The target is FAD assembly factor SdhE.

Target sequence: MDEVELKRIIWRSRRGLLELDLQLERFVNEVLPTLNEQELAVYEQILMLPDWDFLEYVNGKSVCPDPELAEMIARIAAANAGSHGETNNNAAGIAERTTEAL

Starting minibinder: SKEIEKFFDEQLDILDENLEPDEQDLLEHMKFMKKAFLHDIKNGDYGLIRLHYLEALSAFRDWAKAFPESKKAAELAIELLTKVYNRIMYN

Computed backbone of the complex, before any changes:
């Protein structure tokens, strides 16, 4: 994978919606660099989803009908759950972001 | 809101005219911000508009760090988004 292309995918993971950006943060930092080319192609398809659909899928409010995308979305959600446990709500995520500045 | 949408589209056109072919991700992010701002305006959530704006600034600054040769394009994106933000918040 081209380093420039990986940098672009990492940057595109910043969606401009705060809750979505928080949900993606740990996955992007810890999992995304370990994906193979096929997995990256799936992730790129996820980034093309309408943001409101993507947000609902990551939050578990609905299930993406494409099983390959749904599997990757589950990995995104799992990476975030390891960071937040059961406190993965908007308020809790914001508070952790501001209080963990070391 | 139709006036804000038109103004946003004008800033998108300016950005598009000043981007190199490999900088199109900046334009796409601005289009995401247009959808987010219009949604937040419709819901009356101006506090969320501010938070989304600050996140977008951070994203464009990170672009400039990741791609220093494209710093001017990121700075233009920040400038144009700021004009829209100010139009929404301060008229």
């Amino acid at each position: 994978m081209d380093e420039v292309e990986l940098k672009r995918i990492i940057w595109r993971s910043r969606r401009g919606l705060l809750e979505l950006d928080l949900q993606l943060e740990r996955f992007v930092n810890e999992v995304l660099p370990t994906l193979n080319e096929q997995e990256l192609a799936v992730y790129e398809q996820i980034l093309m989803l309408p943001d409101w659909d993507f947000l609902e899928y990551v939050n578990g409010k609905s299930v993406c009908p494409d099983p390959e995308l749904a599997e990757m979305i589950a990995r995104i959600a799992a990476a975030n759950a390891g960071s937040h446990g059961e406190t993965n709500n908007n308020a809790a995520g914001i508070a952790e972001r501001t209080t963990e500045a070391l | 809101s139709k006036e804000i949408e038109k103004f946003f589209d004008e800033q998108l056109d300016i950005l598009d005219e000043n981007l190199e072919p490999d900088e199109q991700d900046l334009l796409e992010h601005m289009k995401f911000m247009k959808k987010a701002f219009l949604h937040d305006i419709k819901n009356g959530d101006y506090g969320l508009i501010r938070l989304h704006y600050l996140e977008a600034l951070s994203a464009f600054r990170d672009w400039a760090k990741a791609f220093p040769e494209s710093k001017k394009a990121a700075e233009l994106a920040i400038e144009l988004l700021t004009k829209v933000y100010n139009r929404i918040m301060y008229n």

None of these binders has been made or tested, so every structure and binding outcome here is a computed prediction.

Swapping W to F at position 63 of the binder appears, in the prediction, to have no real effect on binding. W63, in the binder's third helix, rests against the target's W11, and phenylalanine keeps that contact. The smaller aromatic ring seems an adequate substitute in this setting but offers no gain, so the starting design remains the parent, the best design so far and the basis of the next variant.

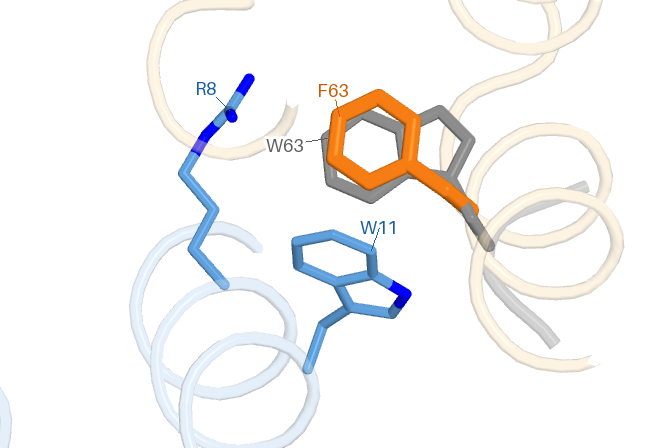
W to F at binder position 63, with the old side chain in gray, the new one in orange and target residues R8 and W11 in blue. Throughout, dashed lines are the polar contacts of just the one model drawn; the description keeps to bonds found in a majority of the models.

Introduce F to V at position 60 and what you get is a predicted decline in binding. In the parent, F60 is another third-helix ring lying against the target's W11. The valine variant cannot be placed reliably on the target, so its contacts are unknown, though a short, branched side chain plausibly fails to fill the space the ring occupies. F60 stays.

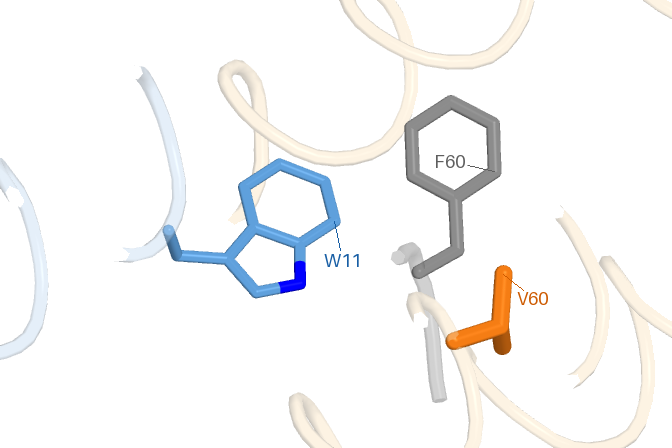
F to V at binder position 60, shown with the target's W11.

With H to R at position 52 and E to M at position 55 in place, the target is predicted to be engaged about as well as by the parent. On the third helix, H52 lies against the target's L17 and L18 and hydrogen bonds to the L18 backbone, whereas arginine only grazes the target's G16. Methionine gives up E55's salt bridge to the target's R14, but removes a negative charge beside the target's D21 and settles against G16, L18 and D21. The binder's F32 also loses touch with the target's R15. Gains and losses may cancel, and neither swap is kept.

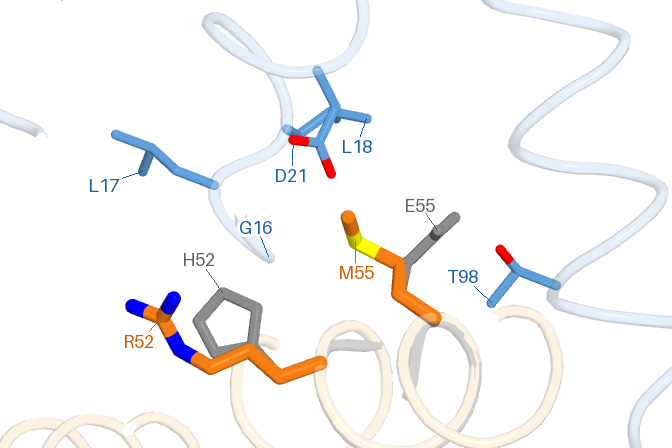
H to R at position 52 and E to M at position 55, with the old binder overlaid on the new pose and target residues G16, L17, L18, D21 and T98 drawn.

Entry note: the variant with A to I at position 36 is predicted to bind far more tightly than the parent. Alanine, on the second helix, hardly reaches the target's L17. Isoleucine extends to meet both G16 and L17 in that target loop. The likely explanation is that the larger hydrophobic side chain fills a gap, helped by the close approach that glycine allows. This variant becomes the parent.

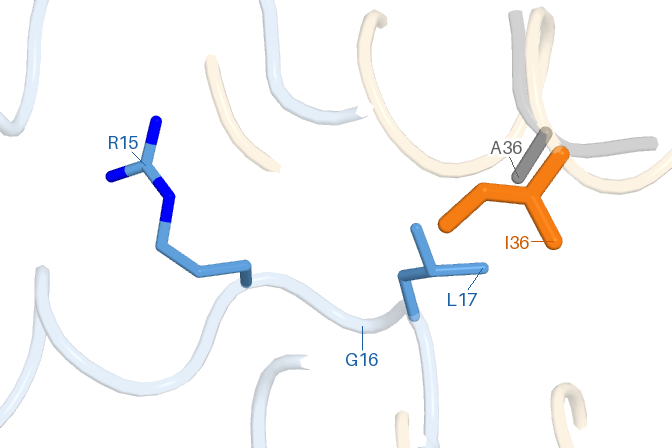
A to I at binder position 36, shown with the target's R15, G16 and L17.

Swapping W to F at position 63, now on the parent carrying I36, appears to impair predicted binding. Either ring sits against the target's W11, just as before, so the contacts do not explain why a previously neutral swap now has a cost. Tolerance in one background need not carry over to another. W63 is retained.

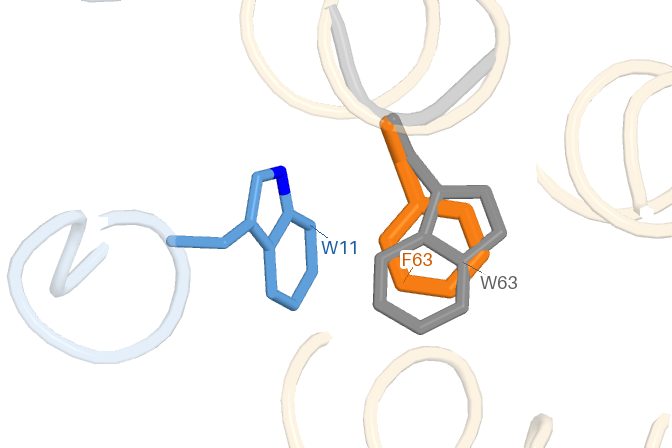
W to F at binder position 63 beside the target's W11, with the old binder overlaid on the new pose.

Introduce D to Y at position 25 together with A to Q at position 59 and what you get is a steep decline in predicted binding. The parent's D25, on the second helix, forms salt bridges with the target's R8 and R12 and lies against W11 and R12. A59, on the third helix, fits closely against the target's W11 and R14, with a backbone hydrogen bond to W11. The variant has no dependable bound arrangement. Lost charge pairing and crowding at position 59 are both plausible causes, but they cannot be separated here. Both swaps are dropped.

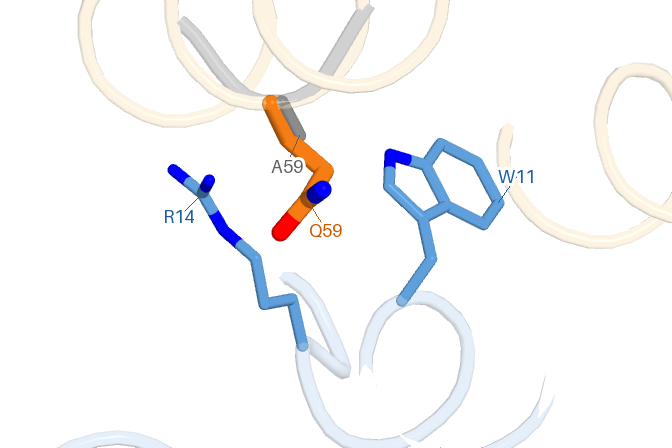
A to Q at binder position 59 near the target's W11 and R14, with the variant overlaid on the parent's pose.

With F to W at position 60 in place, the modelled binder engages the target less well than the parent does. Tryptophan still meets the target's W11, but the binder's neighbouring A59 no longer rests against that residue. A new salt bridge from the binder's E55 to the target's R97 is evidently not enough to compensate. The bulkier ring may disturb the fit around W11, and the parent keeps F60.

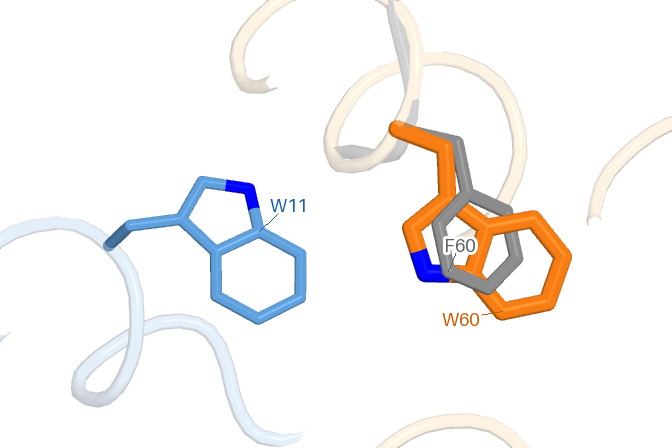
F to W at binder position 60 beside the target's W11, with the old binder overlaid on the new pose.

Entry note: the variant with H to R at position 39 is expected to bind far less tightly than the parent. Both side chains reach from the second helix to the target's W52, but in the variant the binder's H52 loses its hydrogen bond to the backbone of the target's L18. A compact ring may suit this spot better than a long, charged chain, although the contacts only partly account for so large a drop. H39 stays.

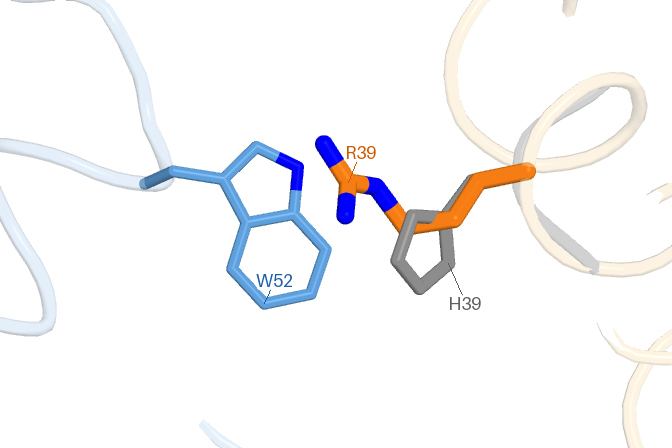
H to R at binder position 39 beside the target's W52, with the old binder overlaid on the new pose.

Pairing D to N at position 22 with E to K at position 55 appears to impair binding in the prediction. Position 22, in a binder loop, keeps its backbone hydrogen bond to the target's R8. Lysine at position 55 touches the target's L18, but replaces the salt bridge to R14 with a positive charge close to that arginine. Repulsion is the more visible explanation, though neither swap is isolated. The parent is unchanged.

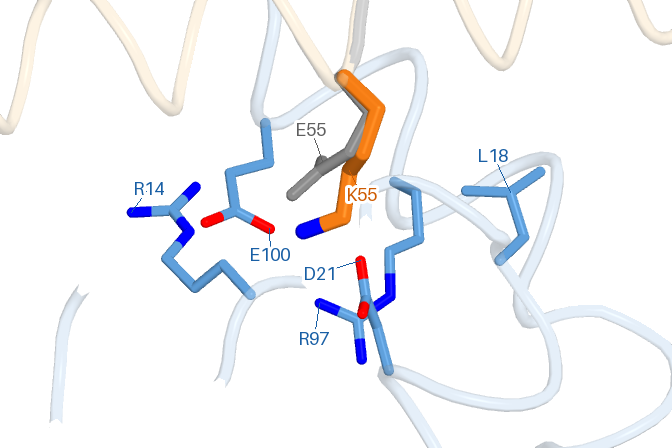
E to K at binder position 55 with the target's R14, L18, D21, R97 and E100, the old binder overlaid on the new pose.

Introduce F to S at position 60 and D to A at position 62 and the result is a decline in computed binding. Serine makes no lasting contact where phenylalanine meets the target's W11. Alanine, also on the third helix, only brushes the target's W11 and R14, giving up D62's salt bridge to R14. Elsewhere, the binder's H29 loses its hydrogen bond to the R14 backbone and A59 loses its packing against W11, while E55 gains a salt bridge to the target's R97. Either truncation could be responsible, and neither is kept.

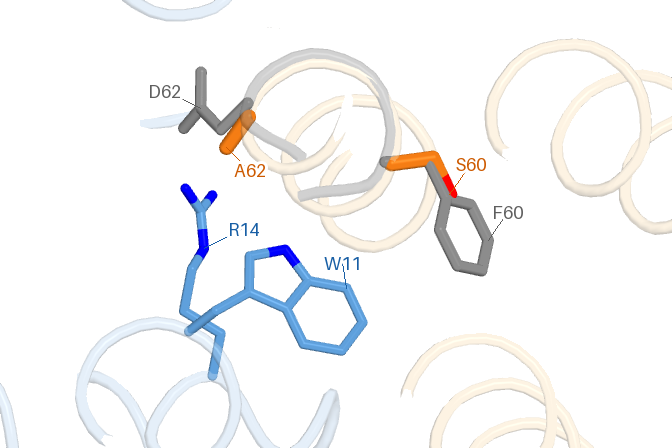
F to S at position 60 and D to A at position 62 near the target's W11 and R14, with the old binder overlaid on the new pose.

With S to R at position 58 in place, predicted engagement of the target is worse than the parent's. Serine, on the third helix, hydrogen bonds to the target's R14. Arginine loses that bond and brings a positive charge close to both R14 and R97 of the target, which probably repel it. S58 stays.

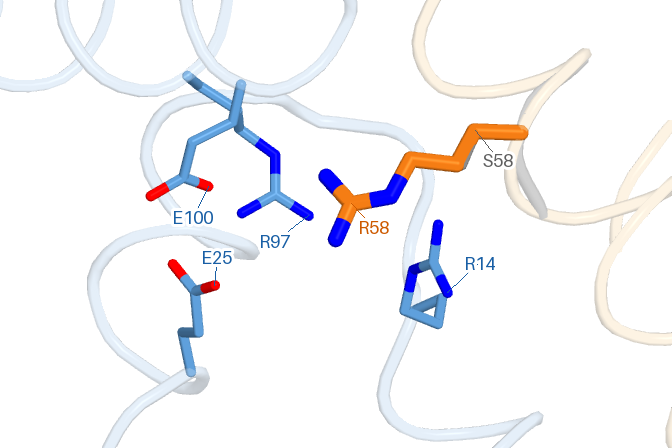
S to R at binder position 58 with the target's R14, E25, R97 and E100, the old binder overlaid on the new pose.

Entry note: the variant with H to Y at position 39 and E to K at position 55 is predicted to bind less tightly than the parent. Tyrosine preserves the contact with the target's W52. Lysine again lies against the target's L18 and forfeits the salt bridge to R14. Both variants containing this lysine fall behind, which casts suspicion on it, but a cost from tyrosine cannot be excluded. Neither swap goes forward.

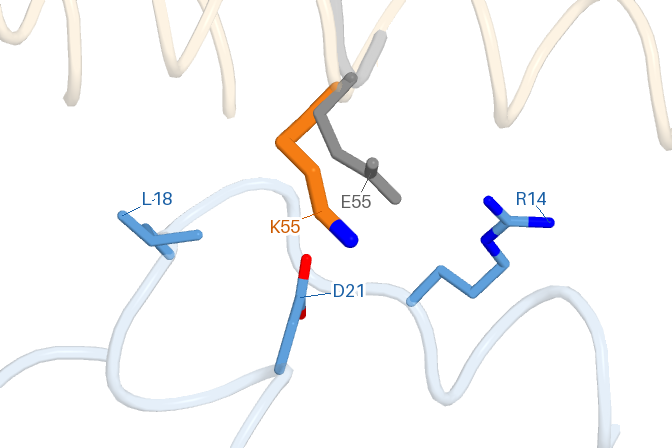
E to K at binder position 55, shown with the target's R14, L18 and D21.

Swapping D to W at position 25 appears to impair predicted binding severely. The parent's aspartate pairs with the target's R8 and R12 while tucked against W11, and tryptophan offers much more bulk with no charge. No trustworthy pose emerges, so the new contacts cannot be read. Here position 25 changes alone, and the result, consistent with the earlier tyrosine variant, suggests that this basic patch prefers a small acidic partner. D25 is retained.

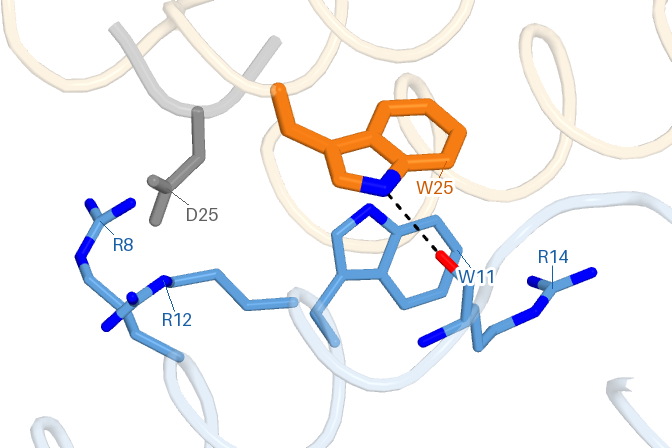
D to W at binder position 25, shown with the target's R8, W11, R12 and R14.

Introduce E to N at position 55 and what you get is a large improvement in predicted binding. Glutamate pairs with the target's R14 at the price of sitting near the negatively charged D21. Neutral asparagine hydrogen bonds to both, and also bonds to the target's G16 backbone and rests against L18. The binder's H29 gains contact with R14, while its A59 loses packing against the target's W11. A short amide that can both donate and accept hydrogen bonds seems well matched to this mixed-charge site. Methionine and lysine also remove the acid, but neither makes these bonds. This variant, carrying I36 and N55, becomes the parent.

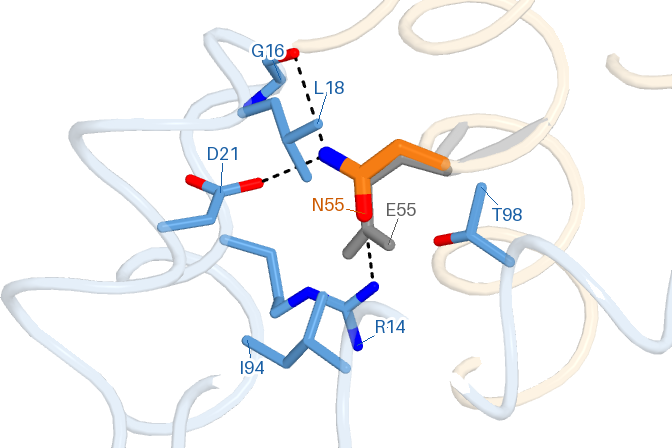
E to N at binder position 55 with the target's R14, G16, L18, D21, I94 and T98, the old binder overlaid on the new pose.

With F to R at position 32 and F to Y at position 60 in place, the target is predicted to be engaged better than by the parent. On the second helix, arginine keeps phenylalanine's contact with the target's R15 and adds hydrogen bonds to the R14 and R15 backbone, plus a salt bridge to the target's D51. These may outweigh its closeness to the positive charge of R15. Tyrosine maintains the ring contact with the target's W11. The binder's I36 now also reaches the target's W52, while its H29 lets go of R14 and R15. The new bonds point to position 32, but the credit belongs to the pair, and both swaps pass into the new parent.

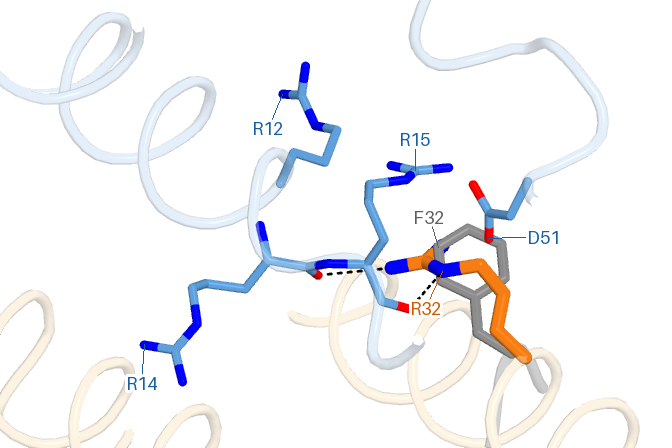
F to R at binder position 32, shown with the target's R12, R14, R15 and D51.

Entry note: the variant with D to S at position 22 is computed to bind about as tightly as the parent. This loop position makes a backbone hydrogen bond to the target's R8 with serine, as it does with aspartate and asparagine. The side chain therefore seems to matter little to the contact. With nothing gained, D22 stays.

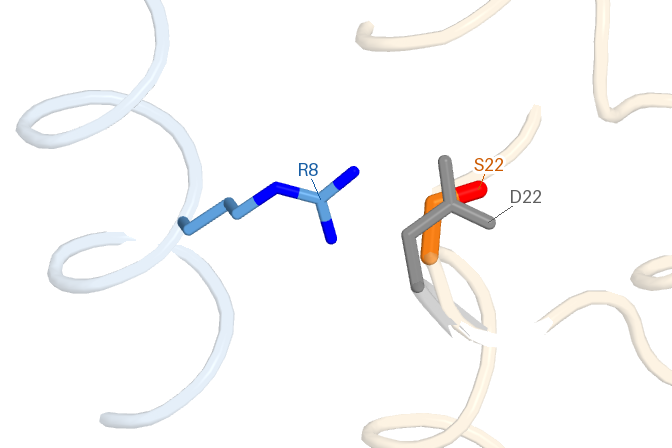
D to S at binder position 22, shown with the target's R8.

Swapping W to E at position 63 appears to impair modelled binding. Glutamate still touches the target's W11, so the identity of the partner does not explain the decline. A flexible, charged side chain probably covers that ring less effectively than tryptophan's broad face does. The parent keeps W63.

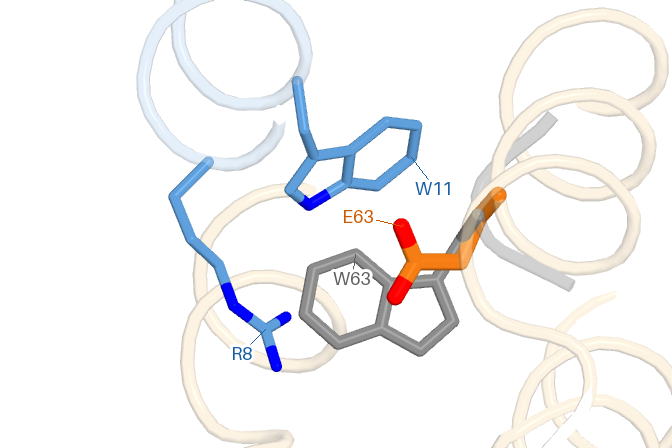
W to E at binder position 63, shown with the target's R8 and W11.

The best design overall carries A to I at position 36, E to N at position 55, F to R at position 32 and F to Y at position 60. It is predicted to bind far better than the starting design, and its interface is modelled with confidence.

Final sequence: SKEIEKFFDEQLDILDENLEPDEQDLLEHMKRMKKIFLHDIKNGDYGLIRLHYLNALSAYRDWAKAFPESKKAAELAIELLTKVYNRIMYN

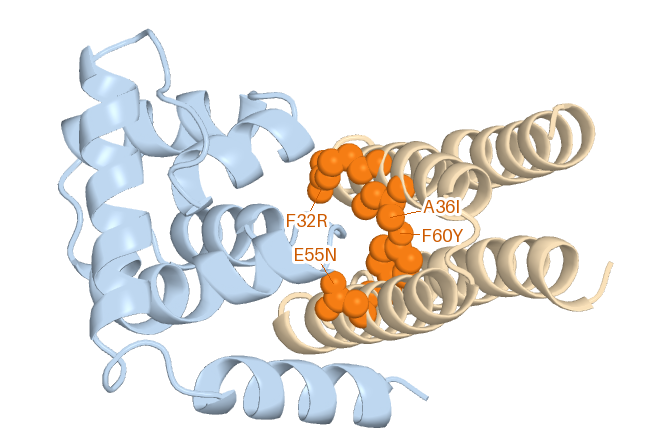
The whole final complex, with the target in pale blue, the binder in pale orange and the side chains that differ from the start as orange spheres.

The predictions favor a binder that surrounds the target's W11 and fits closely along the stretch from R14 to L18. Around W11, they favor tryptophan at binder position 63 and phenylalanine or tyrosine at position 60, alongside L26, H29 and the small A59. The clearest gains come from a hydrophobic isoleucine at position 36, against the target's G16 and L17, and a neutral asparagine at position 55, which in the final design bonds to the target's D21 and G16 backbone. Histidine at position 39 suits the target's W52.

Charge is best matched locally. The favored design has aspartate at position 25 facing the target's R12, aspartate at position 62 paired with R14, and arginine at position 32 reaching D51, though the evidence for the last two comes from paired swaps. Position 22 tolerates serine.

The predictions argue against bulky aromatics at position 25, arginine at positions 39 or 58, glutamate at position 63, and either a small side chain or tryptophan at position 60. Lysine at position 55 and glutamine at position 59 are also suspect, although neither is assessed alone.